The starting design was a 114-residue nanobody modelled against a DUF6932 family protein from Nocardioides.

Target sequence: MEWNVVLPALTADGLLPPAGAPYLTDMDELRQIFVDGAPAFRDERARVFTALELHLGLARERVGAGIHAWIDGGFITHKTWAAPHDADVALVISPTAHFVVDEVLPLLTLKDVSAVEPKLATARLQPMGGLVDAFLVPDQPAARATWHDTWSSVKDATGVIVQGQRKGYVEVIL

Starting nanobody: QVQLQESGGGLVQAGGSLRLSCAASGSTSGIGRMGWYRQAPGKQREFVAISMKFFGFYAGSVKGRFTISRDNAKNTVYLQMNSLEPEDTAVYYCNVYVSSKEYWGQGTQVTVSA

Structure prediction before any mutation:
């Protein structure tokens, strides 16, 4: 029996239905559903998708081939009240993984970034020109459960968690 | 308010190993990242390794030879240095962040003889 990579239909609220784990998918299906098939903001979504695709390609090379990337955020919805600004990515990887800093940090969201030359500071710096919000997640049951709970939560248009509502999110294998 | 105590430096022959330790004490609630920098004579201080909560990040020159680890119960970070080369000779400094404040150790000398 083959693995089914076809995502389920979105709910009337434009969300993936809740599940016990992320839905396995691929980049072609993500484009079809969340760019080409989106009811609004197709051009903005296409830009986010292009950045996501490049980011995942670099992550495959620098972080690890064959790992699971969890993907969420407003991009993984058909919301119509605002364009998604980015895609959220969690790279799920061994807690003992070793990284060369110059290869990997440019692929990750950094907080409280400052420079000496030129003298600059910012509260948040996201990879891919701000179009991807990216994190490393240790492949451990407690960490997976925490991220699963967080990414199954539904937020309203003001960013507040909607009690009693759950949703799905996706994963791809790099 | 935070004090860092490094230990484990010394003289070793090329190919040898050392393990550095850095224990943080004082107002250590909110310890974030812990790591190591080094400075050879006549050179700028350079990054060696840093431990976030789980993952270690390394300078390319030490990957595969050095391993960073930490014991969160003891607020201590370790640097296991294997296959040491004369070019690793430097003063090694512990660097720790607590509640967005940066702290530096006094440094420990590592000398690798040919």
């Amino acid at each position: 029996m083959e693995w089914n990579v076809v995502l389920p239909a979105l709910t009337a609220d434009g969300l993936l239905p809740p599940a016990g784990a992320p839905y396995l998918t691929d980049m072609d299906e993500l484009r079809q559903i969340f760019v080409d098939g989106a009811p609004a903001f197709r051009d903005e979504r296409a830009r986010v998708f292009t950045a996501l695709e490049l980011h995942l390609g670099l992550a495959r090379e620098r972080v690890g081939a064959g790992i699971h990337a969890w993907i969420d955020g407003g991009f993984i919805t058909h919301k119509t009240w605002a364009a998604p600004h980015d895609a959220d990515v969690a790279l799920v990887i061994s807690p003992t993984a070793h990284f060369v800093v110059d290869e990997v940090l440019p692929l990750l969201t950094l907080k409280d970034v400052s420079a000496v030359e030129p003298k600059l500071a910012t509260a948040r710096l996201q990879p891919m020109g701000g179009l991807v919000d990216a994190f490393l997640v240790p492949d451990q049951p407690a960490a997976r459960a925490t991220w699963h709970d967080t990414w199954s939560s539904v937020k309203d248009a003001t960013g507040v968690i909607v009690q009693g509502q759950r949703k799905g999110y996706v994963e791809v294998i790099l | 308010q935070v004090q860092l105590q490094e230990s484990g430096g010394g003289l070793v022959q090329a190919g040898g190993s050392l393990r550095l330790s850095c224990a943080a004490s004082g107002s250590t609630s909110g310890i974030g990242r812990m790591g190591w920098y080094r400075q050879a004579p006549g050179k700028q201080r350079e990054f060696v390794a840093i431990s976030m909560k789980f993952f270690g990040f390394y300078a390319g020159s030490v990957k595969g030879r050095f391993t960073i680890s930490r014991d969160n119960a003891k607020n201590t970070v370790y640097l296991q240095m294997n296959s040491l080369e004369p070019e690793d000779t430097a003063v090694y400094y512990c660097n720790v962040y607590v509640s967005s404040k940066e702290y530096w150790g006094q440094g420990t000398q590592v000398t690798v003889s040919a």

All structures and binding outcomes described here were computational predictions, and none was measured. Numbering runs sequentially along each chain rather than following an antibody scheme. The binder residues discussed all precede position 70, and the target residues all follow position 90.

In the computed complex, the nanobody met the target mainly through CDR2. Its Gly56 and Tyr58 formed backbone hydrogen bonds along a target strand, Gly56 with Phe99 and Tyr58 with Phe99 and Val101, while the Tyr58 ring rested on the target's His98. The binder's Phe55 and Phe57 covered a hydrophobic surface around the target's Phe99 and Leu136, and Phe54 met the target's Pro138. From the framework, Phe47 and Lys63 touched the target's Val101 and Val100, respectively. Each mutant was compared with its parent, the best design up to that point.

## Mutant 1: F55Y+G56P

In CDR2, Phe55 lay against the target's Ile93, Pro95, Phe99 and Leu136 through Pro138, and the Gly56 backbone bonded to Phe99. The mutant scored far below the parent and yielded no reliable complex. Proline lacks the amide hydrogen used in strand pairing, and tyrosine brings a hydroxyl to a nonpolar surface, so either could have been responsible.

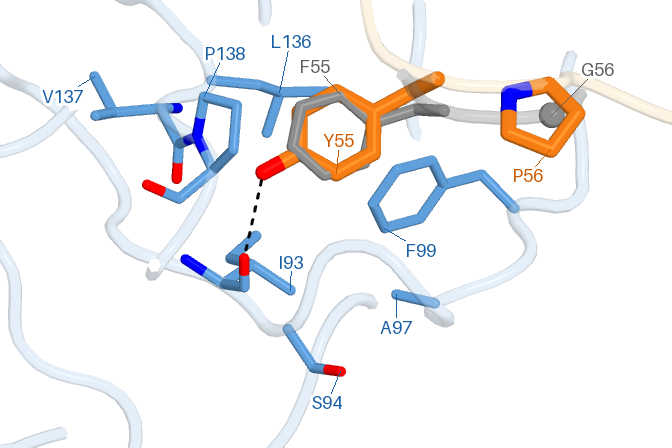
F55Y+G56P near the target's Ile93, Phe99 and Leu136, with old side chains in gray, new ones in orange and target residues in blue. Here and below, any dashes link polar atoms that lie close in one sampled model; the description keeps to bonds found in a majority of the models.

## Mutant 2: G56Q+F57M+Y58H

Gly56 and Tyr58 paired with the target strand, and between them Phe57 contacted the target's Phe99, Val101, Val104, Leu108 and Leu136. The calculation strongly disfavored this combination and could not place the binder with confidence. Trading two large rings for a flexible chain and a smaller, more polar ring may have weakened the packing, though no substitution could be singled out.

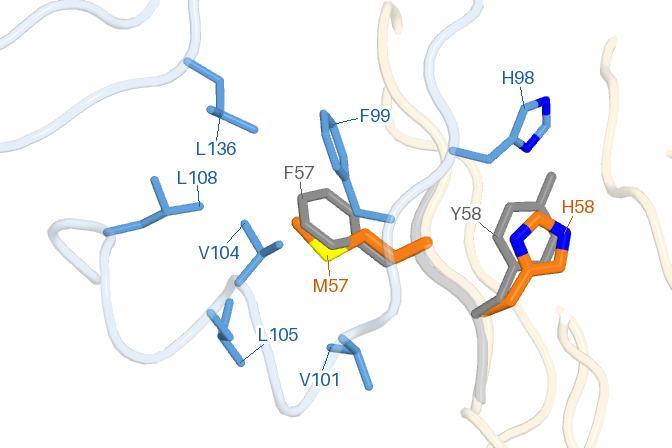
F57M and Y58H beside the target's His98, Phe99, Val101 and Leu136.

## Mutant 3: F57W

Here Phe57 alone was replaced, at the hydrophobic patch where the target's Phe99 and Leu136 meet its helical Val101 and Val104. The substitution was predicted to be beneficial, and the mutant became the parent. Trp57 kept the same partners, which its larger indole ring probably covered more fully. Nearby, the binder's Phe54 gained contacts with Pro95 and Gln140, and Phe55 gained a backbone hydrogen bond to Pro95.

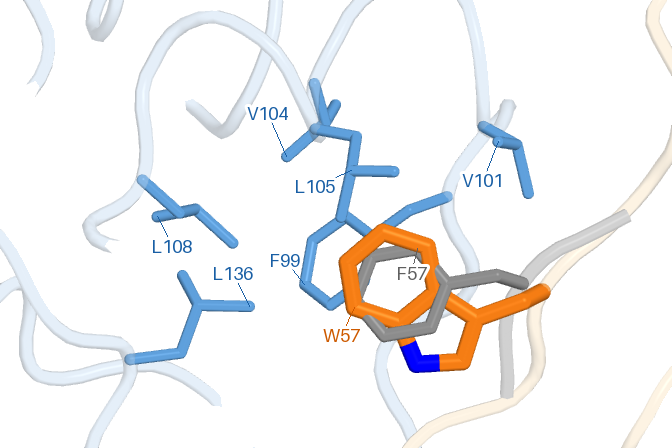
F57W among the target's Phe99, Val101, Val104, Leu108 and Leu136.

## Mutant 4: F54G+G56P+W57F

Phe54 touched the target's Pro95, Pro138 and Gln140, Gly56 now bonded to the backbone of Ala97 as well as Phe99, and Trp57 occupied the hydrophobic patch. This set was predicted to be severely damaging, with no dependable binding mode. Since Phe57 had supported the starting complex, the loss of the ring at 54 and the proline at 56 were the likelier causes.

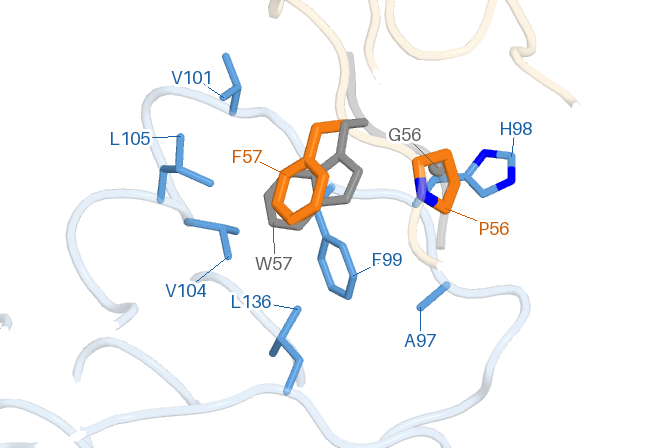
W57F and G56P alongside the target's Ala97, His98, Phe99 and Val101.

## Mutant 5: F54M+F55Y+Y58H

Phe54 and Phe55 both rested on the target's Pro95 and Pro138, while Tyr58 packed against His98 and hydrogen-bonded to it. Replacing all three was predicted to be very harmful and left the binder's position uncertain. The mutant shared F55Y with mutant 1 and Y58H with mutant 2, but their individual effects remained unresolved.

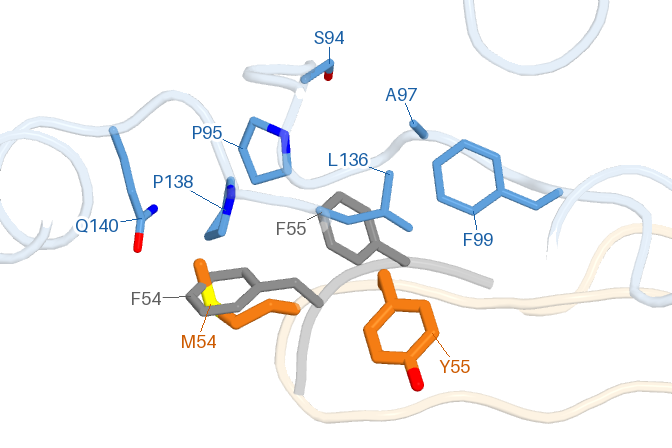
F55Y and F54M overlaid on the parent's pose, near the target's Pro95, Phe99, Pro138 and Gln140.

## Mutant 6: W57V

Trp57 spanned the target's patch from Phe99 and Leu136 to Val104 and Leu108. With valine there, the mutant scored far below the parent, and no convincing complex formed. Valine is hydrophobic but short, and presumably could not reach across a surface that phenylalanine and tryptophan both covered.

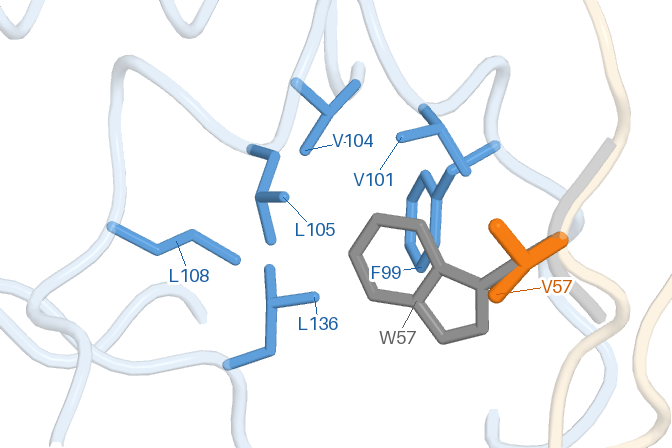
W57V overlaid on the parent's pose, facing the target's Phe99, Val104 and Leu136.

## Mutant 7: G56T

Gly56 met the target through backbone hydrogen bonds to Ala97 and Phe99. Threonine was heavily disfavored by the calculation. It made a new hydrogen bond to the target's His98 and kept the one to Phe99, but the Ala97 bond disappeared, as did Phe54's packing on Pro95 and Phe55's backbone bond to it. A side chain that branches right beside the backbone may have pushed this end of CDR2 out of place.

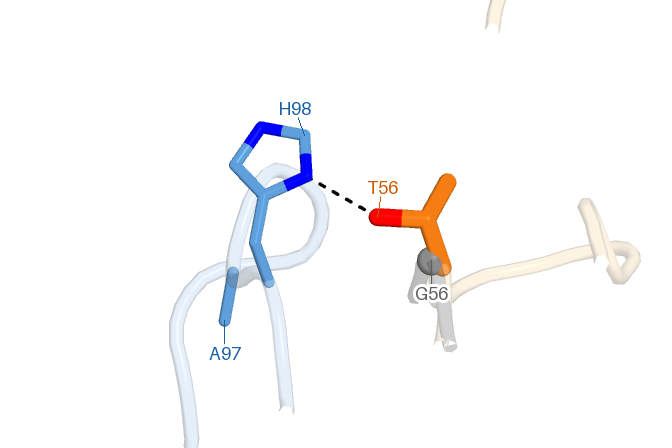
G56T next to the target's Ala97 and His98.

## Mutant 8: F55T+G56H+W57V

Phe55 and Trp57 shared the target's Phe99 and Leu136, flanking the strand-pairing Gly56. These substitutions were predicted to be highly deleterious, and the binder found no well-defined position. W57V had produced such a result alone, so little could be learned about the other two.

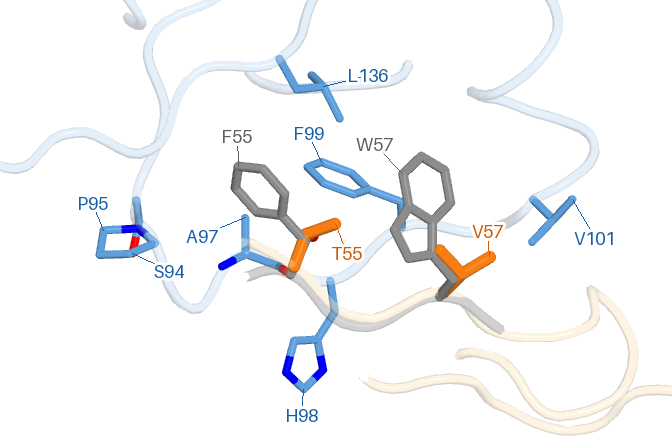
F55T and W57V overlaid on the parent's pose, near the target's Pro95, Phe99 and Leu136.

## Mutant 9: F55Y

Phe55 nestled among the target's Ile93, Pro95, Ala97, Phe99, Leu136 and Pro138. Adding just a hydroxyl to its ring was predicted to be severely damaging, leaving no reliable complex. The site probably lacked either room or a hydrogen-bond partner for that group. This substitution could by itself account for mutants 1 and 5.

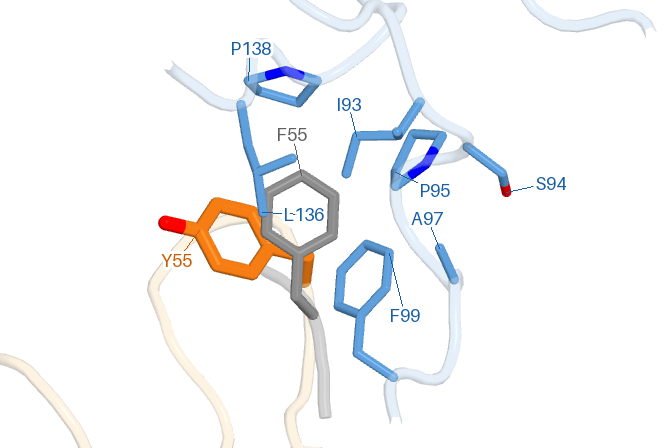
F55Y surrounded by the target's Ile93, Pro95, Phe99, Leu136 and Pro138.

## Mutant 10: F54W+G56Y+Y58L

Phe54 lay on the target's Pro95, Pro138 and Gln140, Gly56 contributed backbone bonds, and Tyr58 engaged His98. The mutant scored above the parent and replaced it. Trp54 kept the same partners, and Tyr56 retained both backbone bonds while adding packing on the target's Thr96 and His98. Leu58 preserved the strand pairing and touched His98 without hydrogen-bonding to it. Elsewhere, the binder's Phe55 reached Val137 and its Ile68 backbone bonded to His98. The added aromatic surface plausibly helped, although the credit could not be divided.

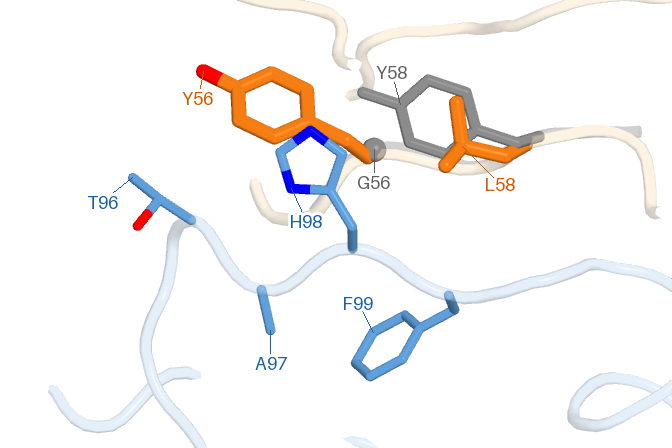
Y58L and G56Y along the target's Thr96, Ala97, His98 and Phe99.

## Mutant 11: W54K+Y56P+W57L

Trp54 covered the target's Pro95, Pro138 and Gln140, Tyr56 lay on Thr96 and His98, and Trp57 now also reached Leu105. The calculation strongly disfavored the mutant and gave it no trustworthy placement. Losing three rings and a backbone hydrogen-bond donor at once offered several possible explanations.

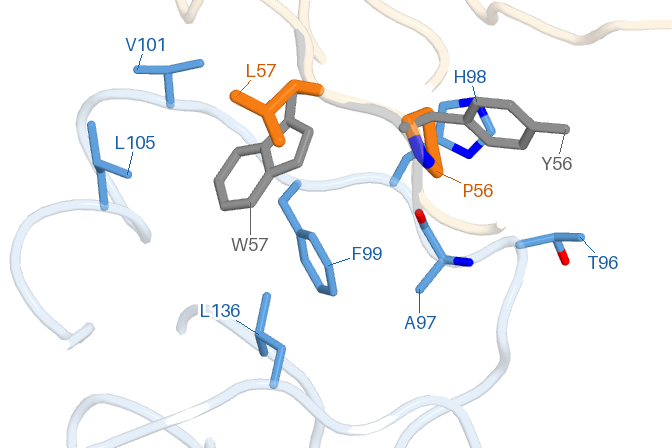
W57L and Y56P overlaid on the parent's pose, near the target's His98, Phe99, Val101 and Leu136.

## Mutant 12: W54G+Y56P+W57F

The same three residues were replaced, affecting contacts with the target's two prolines, its strand and its hydrophobic patch. The predicted effect was very harmful, again without a well-defined complex. Every mutant with Pro56 had behaved this way, consistent with disrupted strand pairing, although proline was never tested alone.

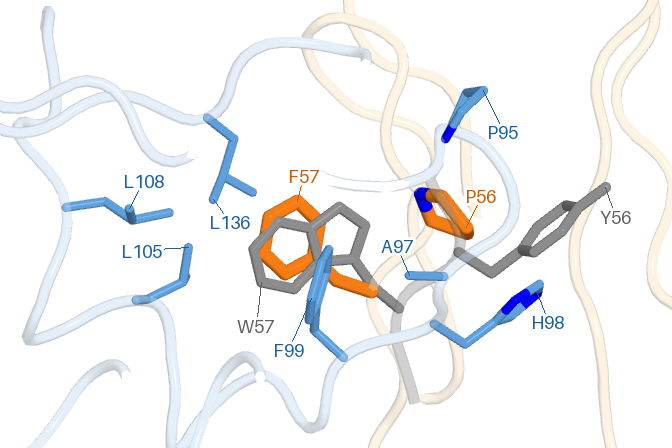
W57F and Y56P near the target's Ala97, His98, Phe99 and Leu136.

## Mutant 13: G32S

Gly32, in CDR1, had no persistent contact with the target. Serine was predicted to be neutral, and the parent was retained. Ser32 also stayed clear of the target, which probably explained why it mattered so little.

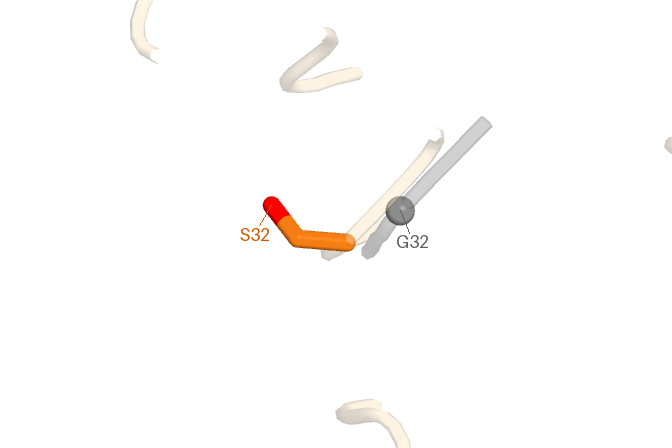
G32S, with no target residue close enough to be drawn.

## Mutant 14: Y56R

Tyr56 packed on the target's Thr96 and His98 and bonded to the backbone of Ala97 and Phe99. Arginine was predicted to be tolerated, scoring about level with the parent, so Tyr56 stayed. Arg56 reproduced all these contacts. A ring therefore seemed unnecessary here, and both residues, unlike threonine, are unbranched at the first side-chain carbon.

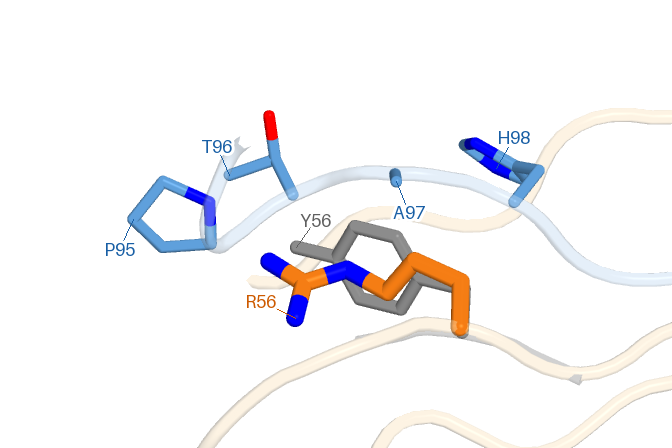
Y56R beside the target's Pro95, Thr96, Ala97 and His98.

## Mutant 15: R33E+L58Y

Arg33, in CDR1, made no lasting target contact, while Leu58 touched the target's His98 and paired with Phe99 and Val101. The pair was predicted to be advantageous, and this mutant became the parent. Glu33 remained off the interface. The restored Tyr58 regained its hydrogen bond to the target's His98, while the Ile68 bond to His98 and the Phe55 contact with Val137 were lost. Tyrosine's fit against histidine was a plausible reason for the gain, but an indirect effect of the charge reversal could not be excluded.

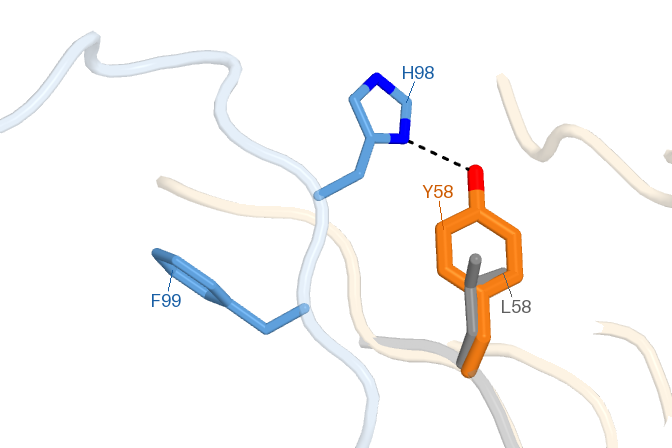
L58Y against the target's His98 and Phe99.

## Mutant 16: F55L+W57Y+A59L

Phe55 and Trp57 covered the target's hydrophobic surface, and Ala59, also in CDR2, only grazed its Val100. This mutant scored far below the parent. Leu55 retained only Leu136, Tyr57 lost Leu108 and Leu136, and Leu59 made no consistent contact. The binder's Trp54 picked up Ile93, Leu136 and Val137, but its Lys63 lost a salt bridge to the target's Glu103. The smaller side chains at 55 and 57 apparently left gaps that Trp54 could not make up for.

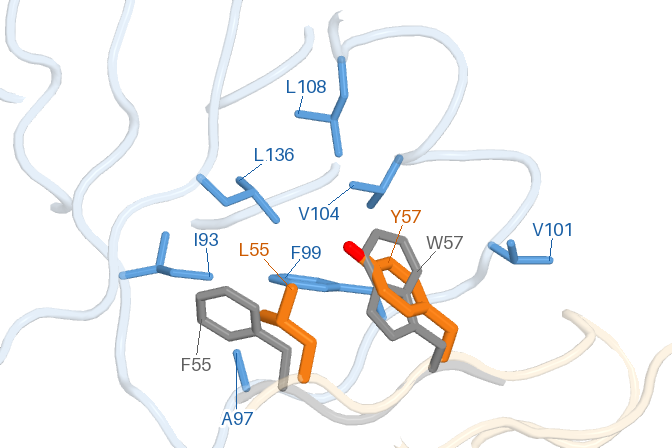
W57Y and F55L near the target's Ile93, Phe99, Val104 and Leu136.

## Mutant 17: W54L+W57A

Trp54 rested on the target's Pro95 and Pro138, and Trp57 filled the patch around Phe99. Replacing both was predicted to be highly deleterious, and no credible complex emerged. Given the result with valine, alanine at 57 was probably sufficient to explain this.

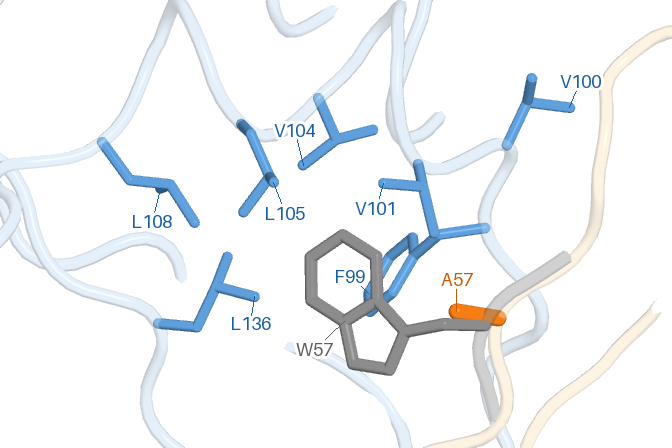
W57A facing the target's Phe99, Val101, Val104, Leu108 and Leu136.

## What the predictions favor

The best design was mutant 15, which differed from the start by R33E+F54W+G56Y+F57W. It scored far above the starting nanobody, and its interface was predicted with confidence.

Final nanobody: QVQLQESGGGLVQAGGSLRLSCAASGSTSGIGEMGWYRQAPGKQREFVAISMKWFYWYAGSVKGRFTISRDNAKNTVYLQMNSLEPEDTAVYYCNVYVSSKEYWGQGTQVTVSA

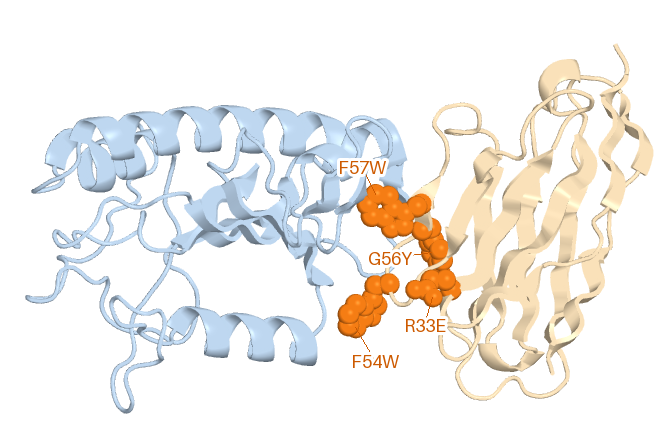
The whole final complex, with the target in pale blue, the binder in pale orange and side chains that differ from the start as orange spheres.

The predictions favored a binder whose residues 54 to 58 paired with the target's backbone from Pro95 to Val101 and laid large side chains on the surrounding surface. Position 57 called for a broad aromatic ring over Phe99, Val101, Val104, Leu108 and Leu136, with tryptophan ahead of phenylalanine. Position 55 was best left as phenylalanine, against Ile93, Pro95, Phe99 and Leu136.

Position 54 carried phenylalanine or tryptophan on the target's prolines in every parent, though it was never varied alone. Position 56 accepted glycine, tyrosine or arginine, the latter two adding contact with Thr96 and His98. Position 58 accommodated leucine, but the best design had tyrosine hydrogen-bonded to His98. From the framework, Phe47 touched the target's Val101, and Lys63 met Val100 and Glu103.

The calculations argued against a hydroxyl on the ring at 55, a small side chain at 57 and threonine at 56. On less direct evidence, they also argued against proline at 56, where it would be expected to disturb the backbone pairing.